# Designing a minibinder for a NUDIX hydrolase

The target is a NUDIX hydrolase from Hyphomicrobiales.

Target sequence: MSKVPLRAHLLHFIFRFTRPMTMGVRIVVLNDVQEILLVRHTYIDGWYLPGGGVEIGHTAAHTAGKELFEETGITCLCEPKLFAVYANKKVTKRDHVLLYKVEKWEQTKAFAANWEIKEAGFFALDALPANTTQSTKDRLAEMLDGKEISQIW

Starting binder: DNEEMLALVKILEAALEALEELAIRIVKNDDDDDDDDDDDEELEALAKIMKEIYKKWRRIVFRLQ

In silico complex, binder last:
């Protein structure tokens, strides 16, 4: 009997590390005075939309709600709504970012800084903090000002 | 910094691609080897190394999203 089944299983297992694409989510939350929720991470400079990577076995919408809560203490009161999908070629050709908007939400846990997130806050759209990423600005223009939606993050 | 993490992503991705190619060659060129257990051991060792590289690559990619 050939060992082809074991060898095929090992090679198939190896392909798990080179063939898959990755997905991340980013979440737009606006308060009732139209300020945008942004976070600063401990490991990277700049202000970003809340978000994170989509793990095996989880949906992107679930991940959007989970990451939002973990990073900021905000609970979604309705399912996050997918706005658009973007290739994230600056990082790797394998990566995509999915942009969600949360229409109904509640702060159910007070924000507290931790080893991952330094700061979080709501900012006026015309007074975004220094070092707000250009990707964030471009996406907000698409979602809020009706600019043509890019295919690149 | 962000540029250092970007460079590391590219290095780790290149390493994974090179190790995959090696694994494919081991399977493809296994016609004169009289001990298939050595090839299975090599593939298993590659898989373990690649798994660890992939975990680091994925973590950095997620941070850069």
């Amino acid at each position: 009997m050939s060992k082809v089944p074991l060898r095929a299983h090992l090679l198939h297992f190896i392909f798990r590390f080179t063939r898959p694409m990755t997905m991340g989510v980013r979440i737009v939350v606006l308060n009732d005075v139209q300020e945008i929720l942004l976070v600063r991470h401990t490991y990277i400079d700049g202000w970003y939309l809340p978000g994170g990577g989509v793990e095996i076995g989880h949906t992107a919408a679930h991940t959007a709600g989970k990451e939002l809560f973990e990073e900021t203490g905000i609970t979604c009161l309705c399912e996050p709504k997918l706005f658009a999908v973007y290739a994230n070629k600056k990082v790797t050709k394998r990566d995509h970012v999915l942009l969600y908007k949360v229409e109904k939400w509640e702060q159910t846990k007070a924000f507290a800084a931790n080893w991952e997130i330094k700061e979080a806050g709501f900012f006026a759209l015309d007074a975004l903090p220094a070092n707000t990423t250009q990707s964030t600005k471009d996406r907000l223009a698409e979602m809020l000002d009706g600019k043509e939606i890019s295919q690149i993050w | 910094d962000n540029e250092e993490m970007l460079a590391l992503v590219k290095i780790l991705e290149a390493a994974l691609e090179a190790l995959e190619e090696l694994a494919i060659r081991i399977v493809k060129n296994d016609d004169d080897d009289d001990d298939d257990d050595d090839d299975d051991e090599e593939l298993e060792a590659l898989a373990k190394i690649m798994k660890e590289i992939y975990k680091k690559w994925r973590r950095i990619v997620f941070r850069l999203q």

All structures and binding effects described here are predicted by computation, not measured in a laboratory.

## Contacts on both binder helices

Q: Round 1 puts valine in place of Ala23, which rests on target Ile14, and histidine in place of Arg63, which rests on target Tyr43. Does this strengthen or weaken the complex?

A: It is predicted to weaken it. Both new residues keep those partners, but binder Glu13 and Glu17 lose their salt bridges to target Arg94, and binder Ile24 leaves target Phe15. The first helix may have shifted, though neither swap can be singled out.

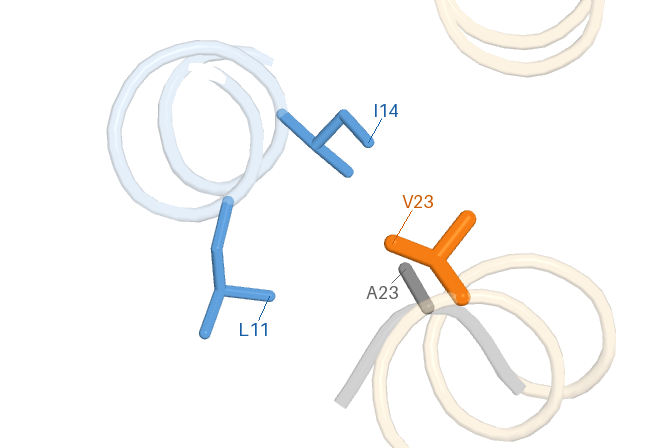
Valine in place of Ala23 near target Leu11 and Ile14, with the old side chain gray, the new one orange and target residues blue. Dashes in these pictures mark polar contacts in a single prediction; a bond that most other predictions lack is treated as absent in the text.

Q: Round 2 puts isoleucine in place of Phe62, which lies against Thr22 and Gly53 in the target's strands. Is this variant a stronger binder than the starting design?

A: Yes, it is predicted to be stronger, and it becomes the current lead. Ile62 sits on target Gly52 and Gly53, and its backbone hydrogen-bonds to target Arg26. Binder Gln65 trades its own Arg26 bond for contacts with target Val97 and Trp153. The smaller side chain probably lets the helix end settle closer.

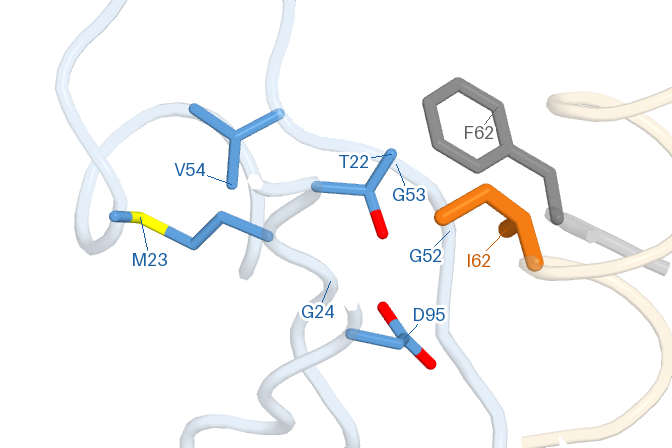
Isoleucine in place of Phe62, with target Thr22, Gly52 and Gly53 among the residues shown.

## Along the target's N-terminal helix

Q: Round 3 puts alanine in place of Asp30, which forms a salt bridge with target Arg7. With only this difference from the current lead, would binding remain the same?

A: Yes, approximately, in the prediction, so the swap is not kept. Ala30 still touches Arg7, without the charge pair. Salt bridges at an interface's edge compete with water, which may explain the indifference.

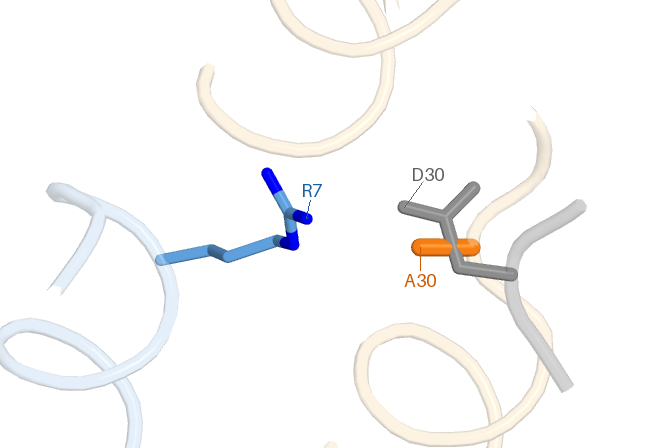
Alanine in place of Asp30, beside target Arg7.

Q: Round 4 puts aspartate in place of Glu20, which touches target Phe15, hydrogen-bonds to Thr18 and pairs with Arg19. What is the expected outcome?

A: Binding is likely to be greatly impaired, and the lead stands. Asp20 keeps all those interactions, while binder Met50 loses target Phe17. The contacts hardly explain so large a drop, but a shorter acid may strain the surrounding packing to reach its partners.

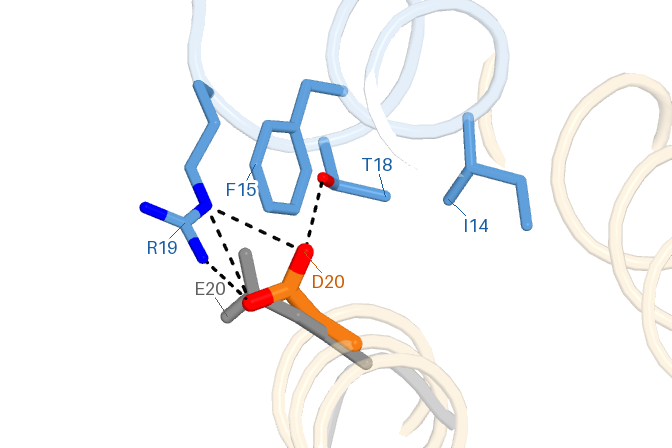
Aspartate in place of Glu20, with target Ile14, Phe15, Thr18 and Arg19.

Q: Round 5 puts valine in place of Leu16, which only grazes target Phe17 and Thr18. How is the thermodynamic favourability of binding affected?

A: The computed favourability falls sharply, and the swap is dropped. Val16 contacts Thr18, but binder Glu13 loses its salt bridge to target Arg94, and binder Ala23 leaves target Ile14. Valine branches close to the backbone and suits helices less than leucine, so it may disturb the binder's own packing.

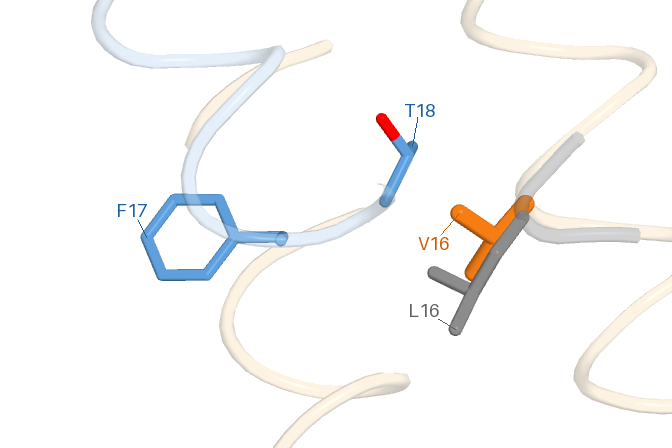
Valine in place of Leu16, near target Phe17 and Thr18.

Q: Round 6 puts tryptophan in place of Ala47, which faces target Phe13 and Ile14 from the binder's second helix. Does this strengthen or weaken the complex?

A: The model says it weakens it, so alanine stays. Trp47 keeps both partners and adds target Phe17. Extra contact need not mean a better fit, and the large ring may crowd the helices.

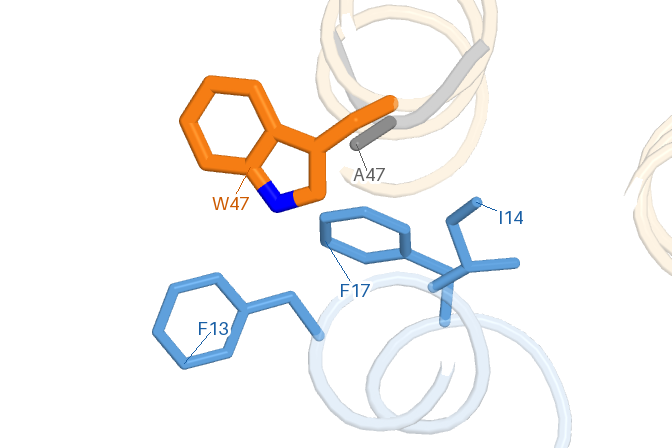
Tryptophan in place of Ala47, facing target Phe13, Ile14 and Phe17.

Q: Round 7 combines alanine in place of Asp30, the partner of target Arg7, with alanine in place of Met50, which lies on target Ile14 and Phe17. Is this a stronger binder than the current lead?

A: No, it is predicted to be about equivalent and is set aside. Both alanines scarcely reach the target, but binder Leu16 now meets target Thr18 and binder Leu43 meets target Ile14. These neighbours may compensate for the missing methionine.

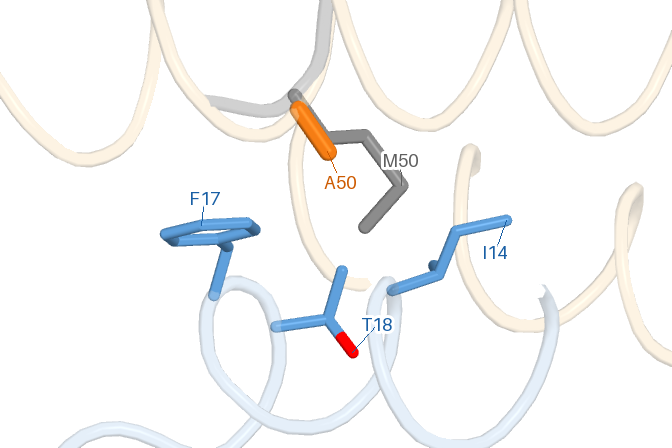
Alanine in place of Met50, with target Ile14, Phe17 and Thr18.

## Against the target's strands and loops

Q: Round 8 puts lysine in place of Ile62, which covers target Gly52 and Gly53 and bonds through its backbone to Arg26. Would binding remain the same?

A: No, predicted binding decreases greatly, and isoleucine stays. Lys62 gives up those contacts for a salt bridge with target Glu55, which binder Arg58 loses. The lysine apparently just replaces an existing charge pair while leaving the glycine surface uncovered.

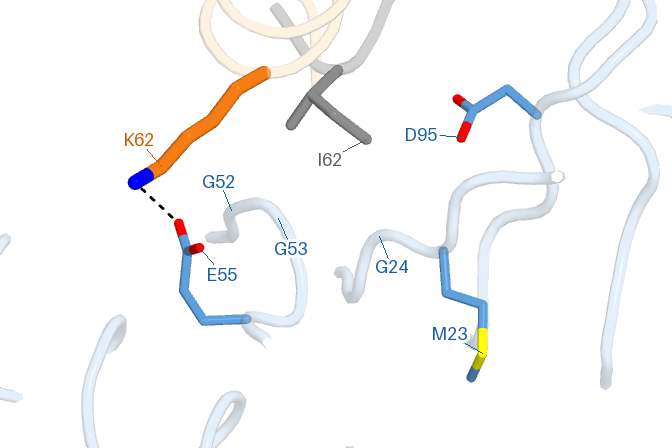
Lysine in place of Ile62, with nearby target residues including Gly52, Gly53 and Glu55.

Q: Round 9 puts leucine in place of Val61, which nestles among target Val91, Thr92 and Asp95. What outcome is expected against the current lead?

A: Binding is likely to be severely impaired, so valine stays. The variant cannot be placed reliably on the target, leaving its contacts unknown. The site may be too tight for a longer side chain.

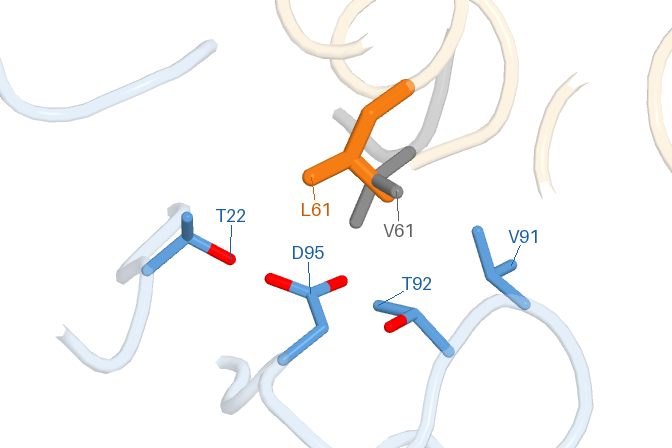
Leucine in place of Val61, with target Thr22, Val91, Thr92 and Asp95.

## Around the target helix, from Arg7 to Arg19

Q: Round 10 pairs aspartate in place of Glu20, which engages target Phe15, Thr18 and Arg19, with alanine in place of Met50, which contacts target Ile14 and Phe17. How is the favourability of binding affected?

A: It goes up in the prediction, and the current lead takes both swaps. Asp20 keeps the polar bonds and also lies against Arg19. Ala50 makes little contact, while binder Leu16, Asp40 and Leu43 gain target Thr18, Leu10 and Ile14, respectively.

Aspartate alone fared far worse, and Ala50 brought no gain in round 7, so the benefit appears to need both. Removing methionine's bulk may allow the closer approach that a shorter acid requires.

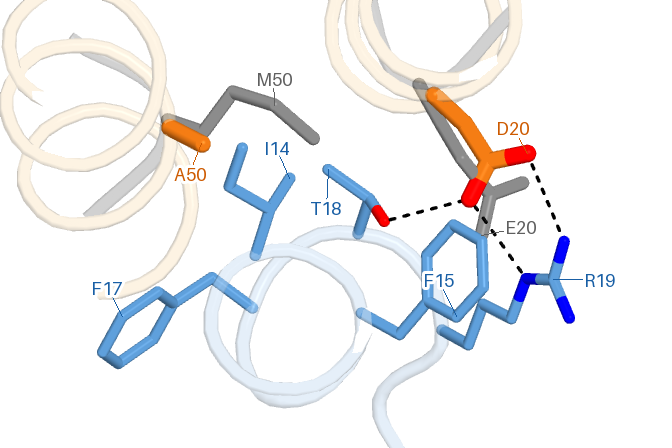
Aspartate in place of Glu20 and alanine in place of Met50, with target Ile14, Phe15, Phe17, Thr18 and Arg19.

Q: Round 11 tries alanine in place of Asp30 on this new lead, where the aspartate still pairs with target Arg7. Does it strengthen or weaken the complex?

A: Neither, according to the prediction, and the lead is unchanged. Ala30 only brushes Arg7, and binder Asp40 leaves target Leu10. The salt bridge again seems dispensable.

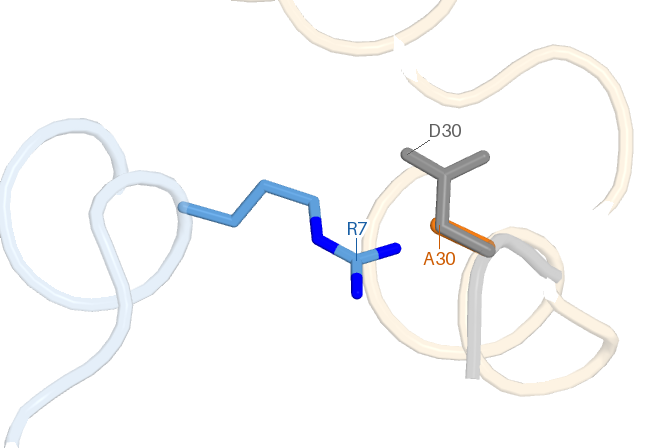
Alanine in place of Asp30, near target Arg7.

Q: Round 12 puts glycine in place of Ala47, which contacts target Phe13 and Ile14. Is this variant a stronger binder?

A: No, its modelled binding is about equivalent, and alanine stays. Gly47 has only faint contact with those residues and Phe17. Taken with the tryptophan result, this suggests that leaving room here matters more than adding contact.

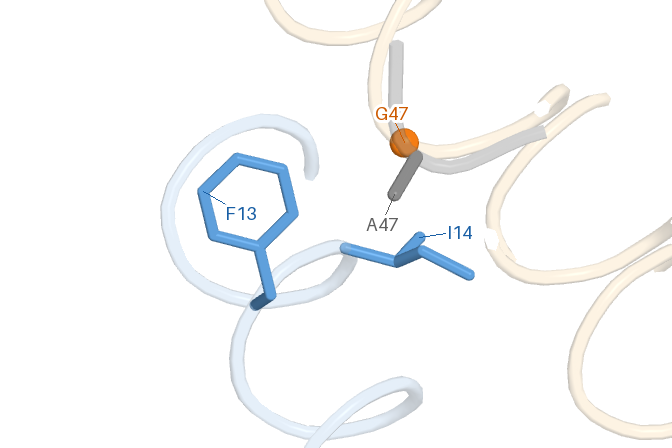
Glycine in place of Ala47, opposite target Phe13 and Ile14.

Q: Round 13 puts methionine in place of Lys51, which leans on target Phe17. Would binding remain the same?

A: Yes, it is predicted to stay about the same, and the swap is not kept. Met51 also leans on Phe17. Lysine's hydrocarbon stem probably serves the ring as well as methionine does.

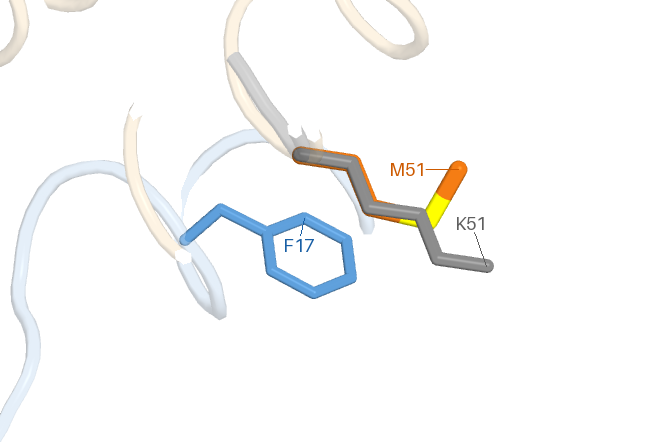
Methionine in place of Lys51, beside target Phe17.

Q: Round 14 combines alanine in place of Asp30, next to target Arg7, with methionine in place of Lys51, next to target Phe17. What is the expected outcome?

A: Binding is likely comparable, so the lead stands. Ala30 touches Arg7 without a salt bridge, and Met51 reaches target Phe13 as well as Phe17. Unlike the pair in round 10, these swaps show no sign of cooperating.

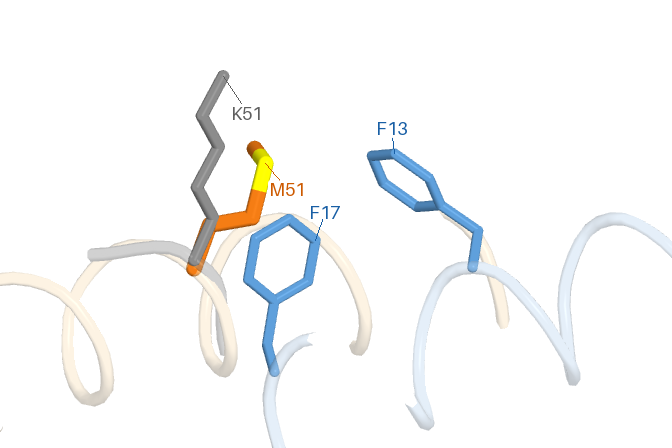
Methionine in place of Lys51, with target Phe13 and Phe17.

## The binder's second helix and connecting loop

Q: Round 15 puts alanine in place of Arg63, which rests on target Tyr43. How is the favourability of binding affected?

A: The computed favourability goes up, and this becomes the current lead. Ala63 keeps Tyr43, adds target Ile44 and hydrogen-bonds through its backbone to target Arg26. Binder Gln65 also gains target Gly24. Removing a long, positive side chain plausibly eases the approach to Arg26, itself positive.

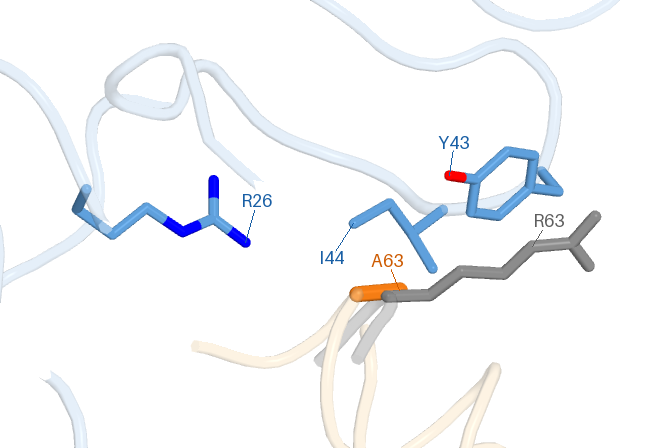
Alanine in place of Arg63, with target Arg26, Tyr43 and Ile44.

Q: Round 16 combines glycine in place of Asp31, a loop residue with no lasting target contact, and methionine in place of Lys51, which touches target Phe17. Does this strengthen or weaken the complex?

A: It is predicted to do neither, and the swaps are not kept. Gly31 makes no lasting contact either, and Met51 stays on Phe17, so the interface seems essentially unchanged.

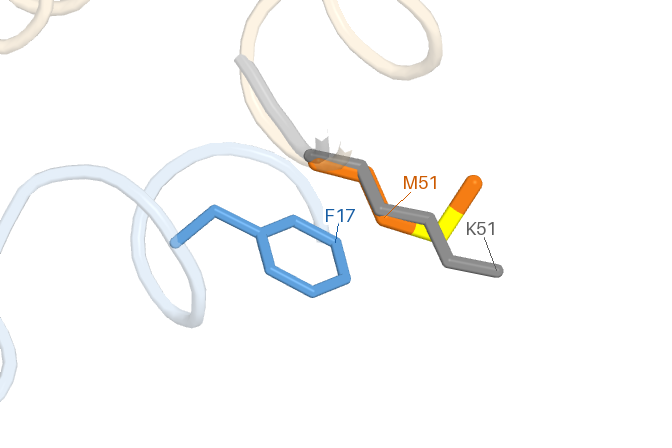
Methionine in place of Lys51, against target Phe17.

## What this target wants from a binder

The best design comes from round 15 and carries Asp20, Ala50, Ile62 and Ala63. It is predicted to bind far better than the starting design, with a confidently modelled interface.

Final binder: DNEEMLALVKILEAALEALDELAIRIVKNDDDDDDDDDDDEELEALAKIAKEIYKKWRRIVIALQ

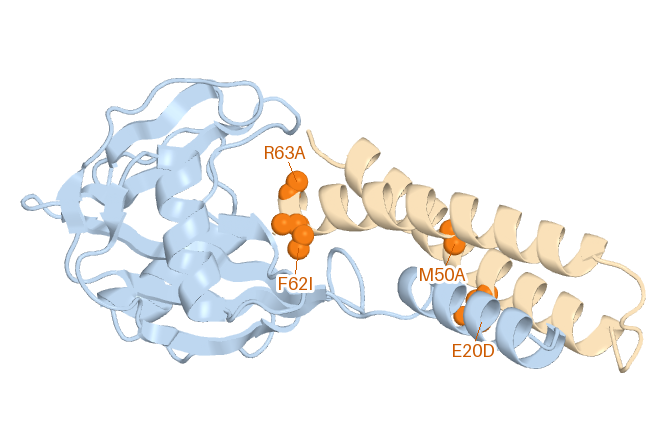
The final complex, with the target pale blue, the binder pale orange and side chains that differ from the start as orange spheres.

The predictions favor compact side chains near the binder's C-terminus: valine at 61 against target Val91, Thr92 and Asp95, isoleucine at 62 over target Gly52 and Gly53, and alanine at 63 beside target Tyr43 and Ile44. The backbone at 62 and 63 then bonds to target Arg26.

Along the target helix, they favor leucine at binder position 16, a small residue at 47, and aspartate at 20, facing target Thr18 and Arg19, provided alanine accompanies it at 50. Binder Glu13 and Glu17 pair with target Arg94 in the best design, though neither was varied. Binder positions 30 and 51 tolerate the swaps tried.

The predictions argue against leucine at 61, lysine at 62, valine at 16, tryptophan at 47, and aspartate at 20 while Met50 remains. Overall, they favor a close fit over added bulk, and they show that a swap's effect can depend on changes elsewhere.